Biochemist: The target is a YbaB/EbfC DNA-binding family protein from Tsukamurella: MSIATSTNGGLRVRANDQGTPLQITIEPGELRREPQELANAIVRLCAEAATSAGLARRAELERAGVAEPVLRALRLPEPPPRTPSAVVDEGIDSWLRRG

The starting nanobody is: QVQLVESGGGLVQAGGSLRLSCAASRYTFDGLIVAWFRRAPGKEREFVAAILPAIGLTYYADSVKGRFTISRDHAKNTVSLQMNSLRPEDTAVYYCAITLTLGPNTDTSDVAYWGQGTRVTVSA

Predicted structure:
């Protein structure tokens, strides 16, 4: 199970081990947002929940001895790489951007 | 404030099919959770199905799984409920709704906006 919550707490996604959303909650105030903005925020939050589920699954398979080429063939997310020497900004989404 | 308009209700024999549609004023459904509820005679409204069009996620009440399909019609910007293998116990007023939750606990307390309802009668 993974949970992703928007920064202001107005959106929540709970996903299963496969990264499929099981429950989505929208605070009433979010309905005042421009509809496409709200849709985009929900899509991003679902992607965050799926990424978290995939990372947990990858870690489980690695512990079971599954080799890197097999993990790559399953299209599981990779842990964030080493950050550049400049400003550190977490690369939680960096592997999504590579896709 | 969003307004929801249902259509497609009517009389059908058991085993038959109907397709309900819901349109929203001034909004596309992209950022909304759209649900169908129904109220049978003498009963309270109960959840039937919901869709979040932004990601295509759907959820169904156990009583309708495999018989009903909720979907978005991109061309018309509507949400539809295809009801197959209808039974007399499906007789109810069906309401389109915008909800705040999509999941196993969706009920009337999660509804932000209701439509006016469309009557479906399934004769034996």
């Amino acid at each position: 199970m993974s949970i992703a919550t928007s920064t202001n707490g107005g959106l929540r996604v709970r996903a299963n081990d496969q990264g499929t959303p099981l429950q989505i909650t929208i605070e009433p105030g979010e309905l005042r947002r421009e509809p496409q903005e709200l849709a985009n925020a929900i899509v991003r939050l679902c992607a965050e929940a799926a990424t978290s589920a995939g990372l947990a699954r990858r870690a489980e398979l690695e512990r079971a001895g599954v080799a890197e080429p097999v993990l790559r063939a399953l299209r599981l997310p990779e842990p964030p790489p080493r950050t550049p020497s400049a400003v550190v900004d977490e690369g939680i989404d960096s592997w999504l951007r590579r896709g | 404030q969003v307004q929801l308009v249902e259509s497609g209700g009517g009389l059908v024999q058991a085993g038959g099919s109907l397709r309900l549609s819901c349109a929203a004023s001034r909004y596309t459904f992209d950022g909304l959770i759209v649900a169908w509820f129904r109220r049978a005679p003498g009963k309270e409204r109960e959840f039937v199905a919901a869709i979040l069009p932004a990601i295509g996620l759907t959820y169904y009440a156990d009583s309708v799984k495999g018989r009903f399909t909720i979907s978005r019609d991109h061309a018309k910007n509507t949400v539809s409920l295809q009801m197959n293998s209808l039974r007399p116990e499906d007789t109810a007023v069906y309401y389109c709704a915008i909800t705040l939750t999509l999941g196993p606990n969706t009920d009337t307390s999660d509804v932000a906006y209701w439509g006016q309802g469309t009557r479906v009668t399934v004769s034996a």

Structural biologist: Every structure and outcome here is computed, and none has been confirmed by experiment.

Biochemist: Numbering sequentially along each chain, is the nanobody with I to Q at position 33, L to G at position 57 and T to L at position 101 a poorer binder?

Structural biologist: Yes, it is predicted to be far poorer. Binder I33 and L57 originally rest against target I26 and P21, and the variant has no reliable placement. Losing those hydrophobic contacts could be responsible, but the substitutions can't be separated. The starting sequence remains our template.

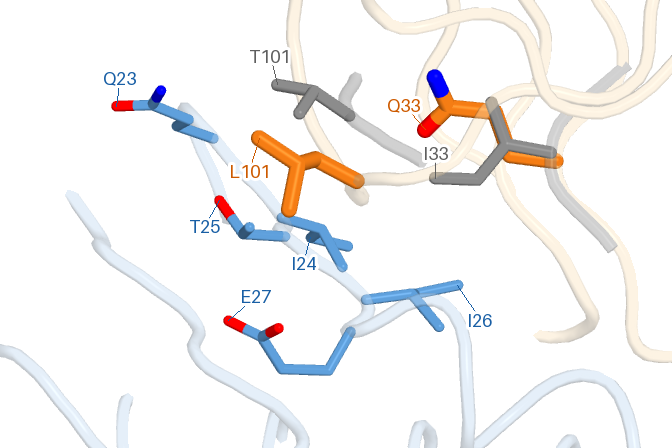
I to Q at position 33 and T to L at position 101, overlaid on the template's pose near target Q23 to E27, with old side chains gray, new ones orange and target residues blue. In every panel, a dashed line is a polar contact in that particular model; the discussion ignores those that don't recur across predictions.

Biochemist: With T to L at position 28, G to V at position 31 and T to D at position 101, would it lose grip?

Structural biologist: Yes, its predicted grip loosens greatly, leaving no convincing complex. All three original residues only graze the target. Binder G31 lies against the helix carrying target L38 and A39, where valine may not fit, though any of the three could be responsible.

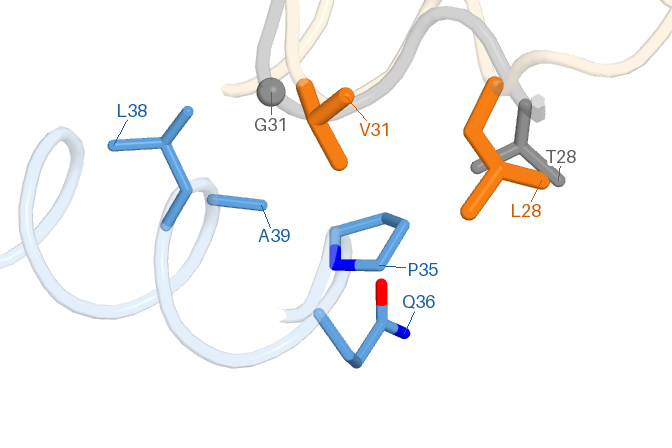
G to V at position 31 and T to L at position 28, beside target P35, Q36, L38 and A39.

Biochemist: Before I order I to A at position 55, L to F at position 100 and T to Y at position 101, does that combination hurt?

Structural biologist: Yes, predicted binding suffers badly. In the template, I55 meets target P21, V43 and C46, while L100 meets target I26, P28 and L31. Both hydrophobic patches change at once, and there is no trustworthy pose to show which matters more.

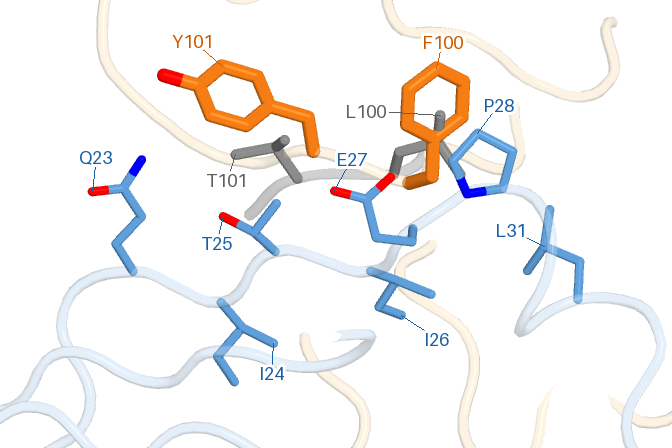
L to F at position 100 and T to Y at position 101, overlaid on the template's pose near target Q23 to P28 and L31.

Biochemist: Does D to G at position 30 make a poorer binder?

Structural biologist: No, a better one in the prediction. In CDR1, D30 brushes target Q36 and A39, whereas glycine brushes only A39. Elsewhere, binder Y59 gains packing against target L22. Removing the charge or freeing the backbone may let the nanobody settle differently. This design becomes the template.

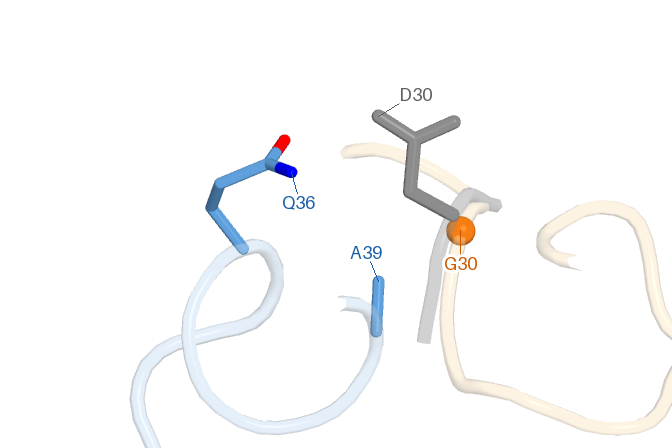
D to G at position 30, near target Q36 and A39.

Biochemist: Would L to M at position 102 loosen its grip?

Structural biologist: Yes, the modelled grip loosens. Either residue makes the same backbone hydrogen bond from CDR3 to target I24, so the contacts don't explain the loss.

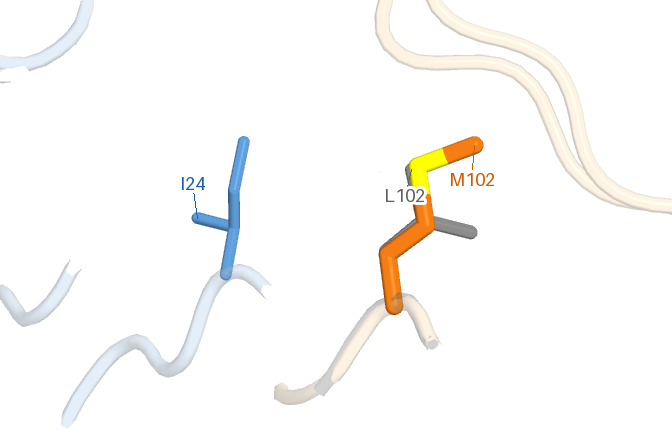
L to M at position 102, beside target I24.

Biochemist: Before L to I at position 102 goes on the order sheet, does it hurt binding?

Structural biologist: No, it is actually predicted to help. Isoleucine keeps the backbone bond and adds packing against target I24, although binder L57 loses its packing on target P21. Branching close to the backbone may suit a residue paired with a target strand. I102 joins G30 in the template.

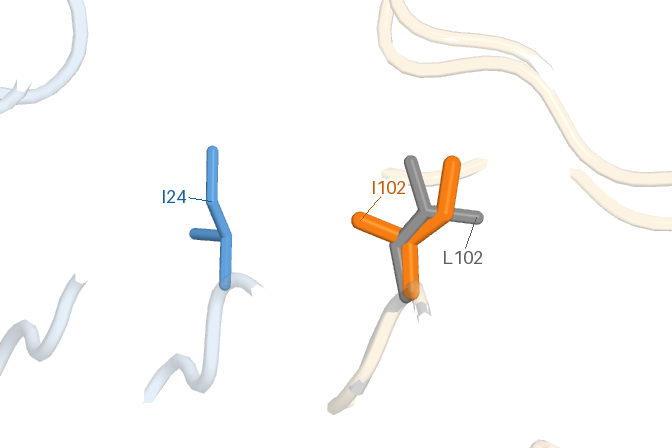
L to I at position 102, beside target I24.

Biochemist: Is the variant with L to I at position 57 a poorer binder?

Structural biologist: Yes, it is computed to be poorer. In CDR2, L57 now only skims target P21 and L22, while isoleucine presses against target I24. That looks like a gain, so the contacts leave the decline unexplained.

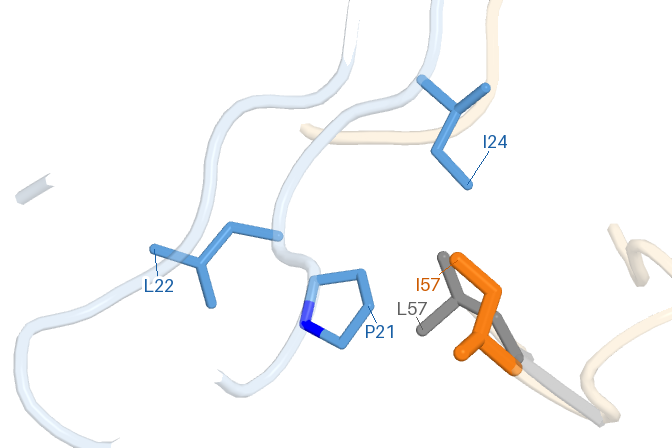
L to I at position 57, near target P21, L22 and I24.

Biochemist: If P to V at position 104 were made, would the nanobody lose grip?

Structural biologist: Yes, its grip is expected to loosen. P104 in CDR3 lightly touches target R14, L22 and Q23. Valine adds a backbone hydrogen bond to target Q23, and binder L57 takes over from I55 against target I24. However, binder Y59 loses both its hydrogen bond and its packing with target L22, which may outweigh the gains.

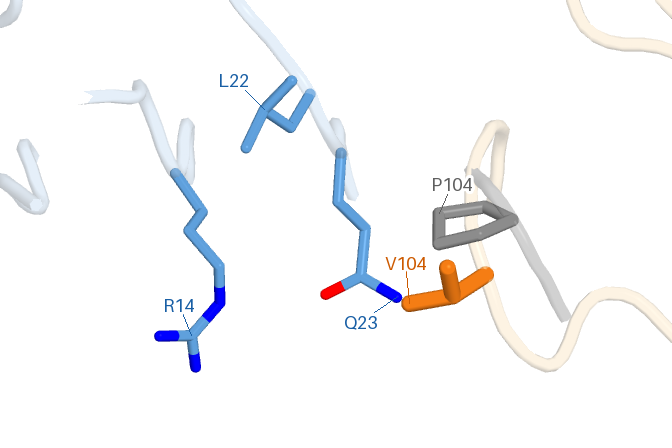
P to V at position 104, near target R14, L22 and Q23.

Biochemist: Suppose I order L to H at position 52, A to R at position 54 and Y to H at position 59. Does binding suffer?

Structural biologist: Yes, severely in the prediction, with no dependable pose. In the template, L52 contacts target I24 and I42, A54 contacts target A39, and Y59 holds target L22. Polar or charged replacements probably suit this nonpolar surface poorly, though no single one can be blamed.

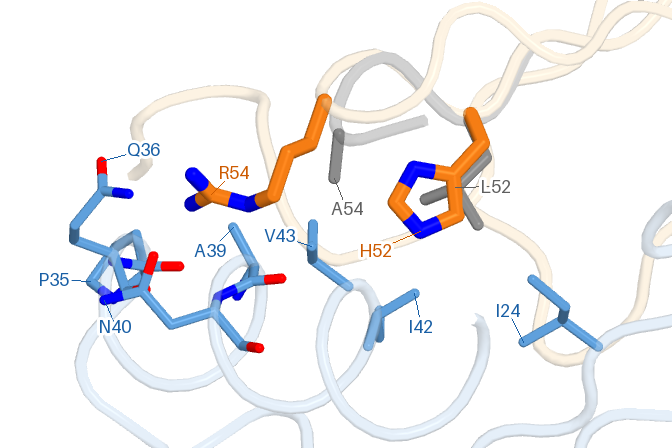
A to R at position 54 and L to H at position 52, overlaid on the template's pose near target I24, A39 and I42.

Biochemist: Does I to P at position 55 give a poorer binder?

Structural biologist: Yes, a far poorer one by prediction, with no credible bound arrangement. Binder I55 spans target P21, I24, V43 and C46. Proline has less reach and restricts the backbone, so it may both uncover that patch and distort CDR2.

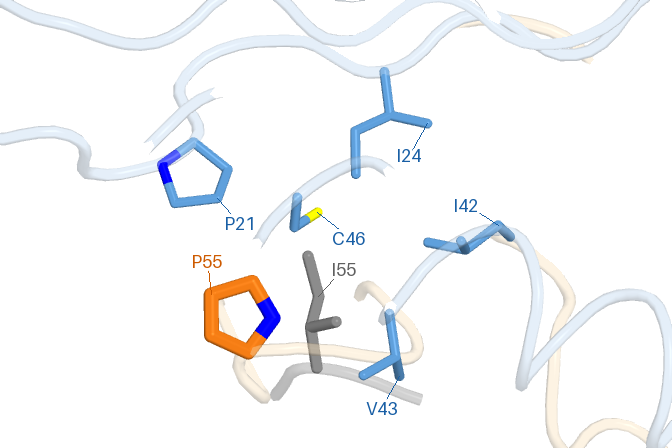
I to P at position 55, overlaid on the template's pose near target P21, I24, V43 and C46.

Biochemist: Would G to A at position 31 cost it grip?

Structural biologist: Yes, the predicted grip weakens. Glycine just grazes the target around its helix, whereas alanine packs against target P35, L38 and A39. The added methyl may hold CDR1 away from a surface that glycine can approach closely.

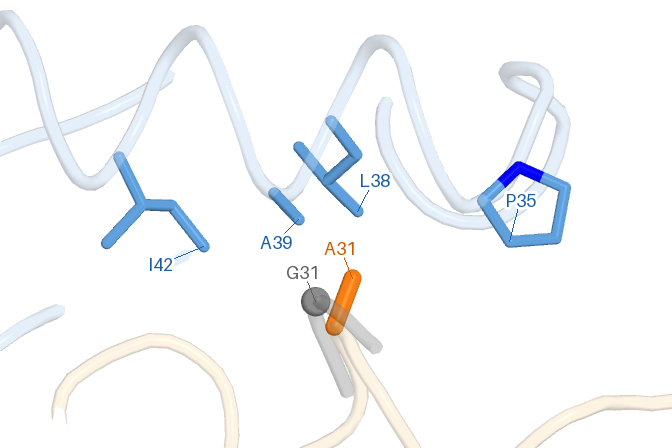
G to A at position 31, beside target P35, L38, A39 and I42.

Biochemist: Before I order L to V at position 57, does it hurt?

Structural biologist: Yes, modelled binding suffers greatly. Valine turns a light touch on target P21 into packing, but binder Y59 loses its hydrogen bond and packing with target L22. Since isoleucine also does worse, this position may dislike branching next to the backbone.

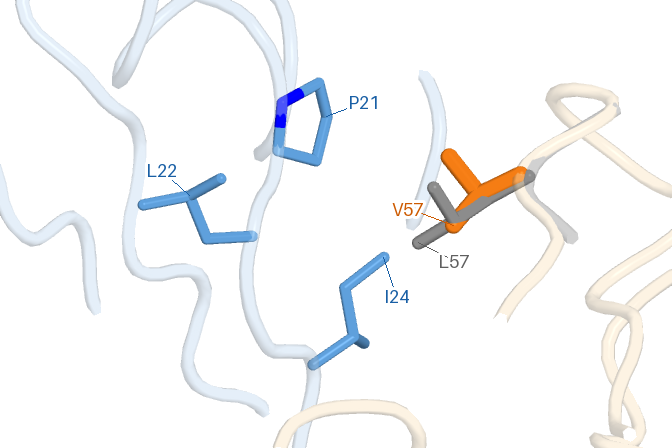
L to V at position 57, near target P21, L22 and I24.

Biochemist: Is the design with Y to W at position 27, L to V at position 52 and L to V at position 57 a poorer binder?

Structural biologist: Yes, it is predicted to be much poorer. Position 27 lets go of target P35, and position 52 keeps target I24 but loses I42. Binder I33 gains target I24, but I55 slips off target P21 and I24, and binder Y59 loses its hydrogen bond. V57 is very costly alone, so the others' share is unclear.

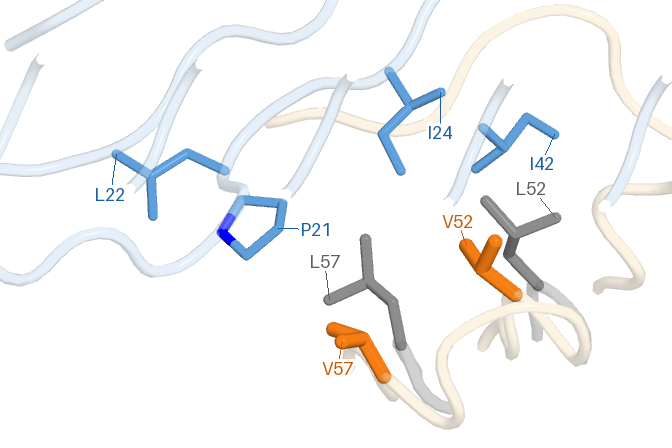
L to V at positions 52 and 57, near target P21, L22, I24 and I42.

Biochemist: With L to Y at position 100, would the grip loosen?

Structural biologist: No, the computed grip stays about the same. Tyrosine preserves leucine's backbone bond to target I26 and its packing against target P28 and L31, so the ring seems to do the same job. The template keeps leucine.

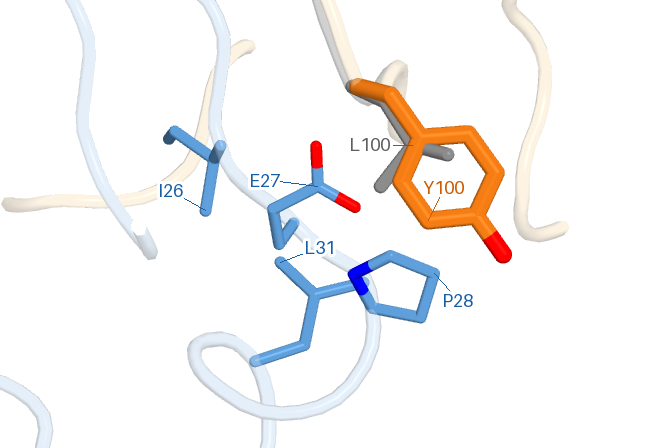
L to Y at position 100, near target I26, P28 and L31.

Biochemist: If I put T to R at position 28 on the order sheet, does that hurt binding?

Structural biologist: No, it is predicted to be essentially neutral. Both residues merely brush target P35, suggesting a peripheral site with room for a long, charged side chain. The template keeps threonine.

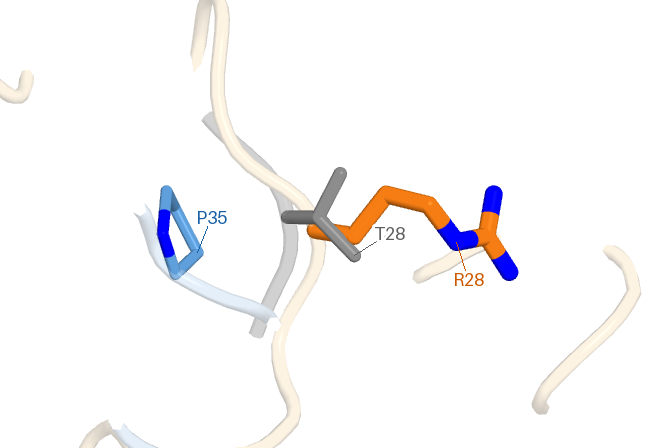
T to R at position 28, near target P35.

Biochemist: Does L to W at position 100 make a poorer binder?

Structural biologist: Yes, poorer in the prediction. The backbone bond to target I26 and the packing against P28 and L31 persist, so the contacts offer no explanation. Perhaps the double ring is too bulky where tyrosine still fits.

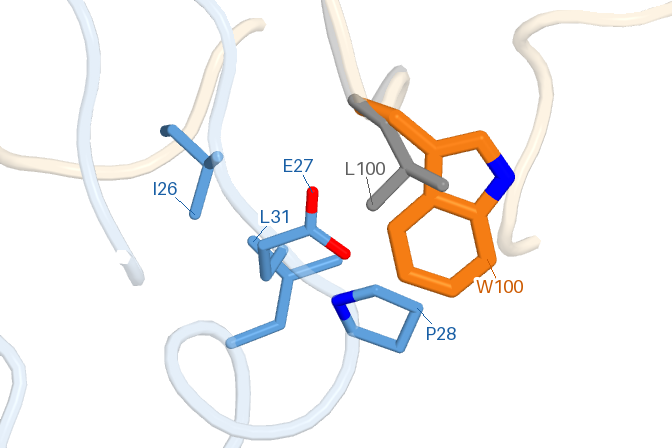
L to W at position 100, near target I26, P28 and L31.

Biochemist: And would it lose grip with L to I at position 100?

Structural biologist: Yes, the expected grip is looser. Isoleucine keeps the bond to target I26 and the contact with P28, but no longer packs against L31. Its earlier branch point may fit this patch less well.

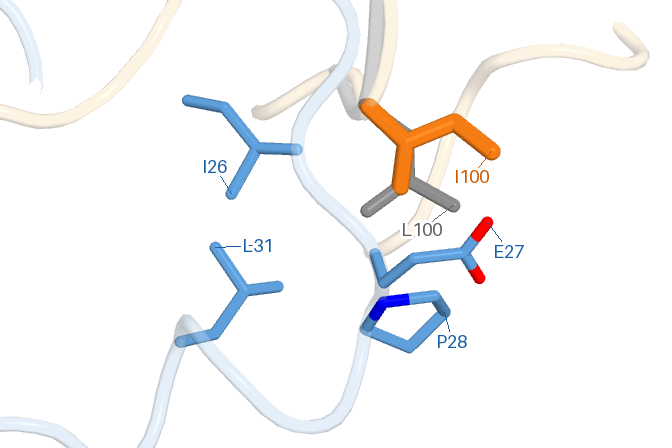
L to I at position 100, near target I26, P28 and L31.

Biochemist: Before I order G to D at position 30, L to Y at position 52 and T to A at position 99, does that set hurt?

Structural biologist: No, it improves predicted binding. Y52 covers target I24 and I42 as leucine does, the restored D30 skims target Q36 and A39, and position 99 has no steady contact either way. Binder I33 and L57 gain packing on target I24, while A54 and L100 lose theirs on target A39 and L31, respectively. The ring may fill the space between strand and helix better, but its effect isn't isolated. All three enter the template.

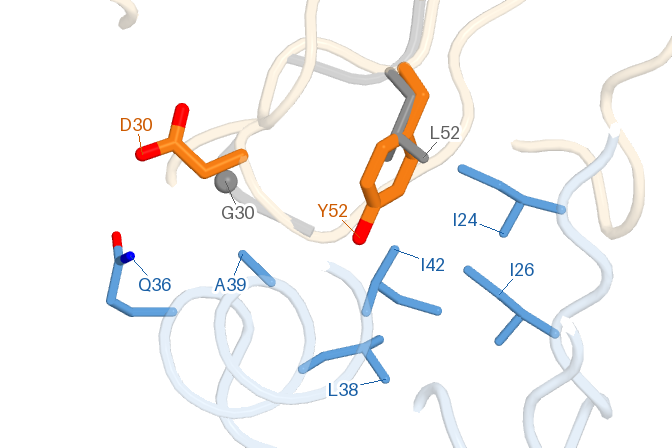
L to Y at position 52 and G to D at position 30, near target I24, Q36, A39 and I42.

Biochemist: Is the variant with Y to K at position 52 a poorer binder?

Structural biologist: Yes, far poorer by prediction, and it can't be placed with confidence. Tyrosine lies against target I24 and I42, where lysine would probably bury a charge among hydrophobic side chains.

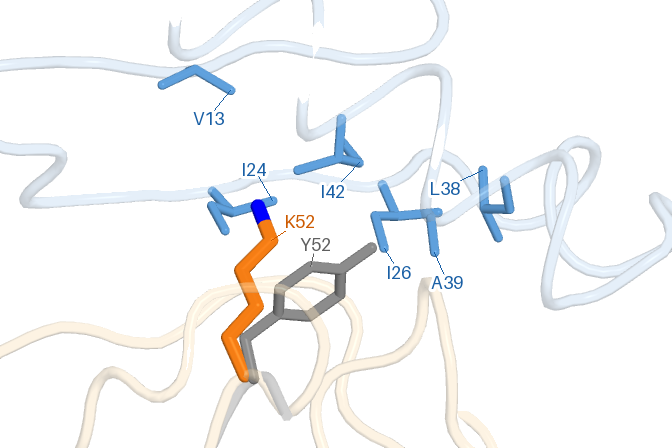
Y to K at position 52, overlaid on the template's pose near target I24, I26, L38 and I42.

Biochemist: Which design comes out best overall?

Structural biologist: The one carrying Y52, A99 and I102, with position 30 back at aspartate. It is predicted to bind far better than the start, with a confidently modelled interface: QVQLVESGGGLVQAGGSLRLSCAASRYTFDGLIVAWFRRAPGKEREFVAAIYPAIGLTYYADSVKGRFTISRDHAKNTVSLQMNSLRPEDTAVYYCAIALTIGPNTDTSDVAYWGQGTRVTVSA

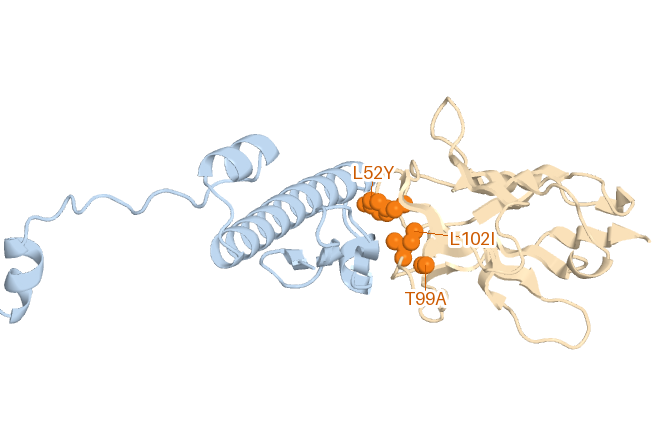
The whole final complex, with the target pale blue, the binder pale orange and side chains that differ from the start as orange spheres.

Biochemist: So what does this target want from a binder?

Structural biologist: The predictions favor backbone pairing with its strand, surrounded by hydrophobic packing. In CDR3, positions 100 and 102 hydrogen-bond to target I26 and I24. Leucine or tyrosine suits 100, and isoleucine suits 102. Binder I33, Y52, I55 and L57 gather around target I24, with Y52 and I55 also reaching the target helix. Binder Y59 holds target L22, and binder Y27 rests on target P35.

They favor keeping glycine at binder position 31, while 28 tolerates arginine. They disfavor lysine at 52, proline at 55, valine or isoleucine at 57, tryptophan or isoleucine at 100, methionine at 102 and valine at 104. Shape appears to matter as much as hydrophobicity, and an added contact need not help, especially when binder Y59 loses its hold on target L22.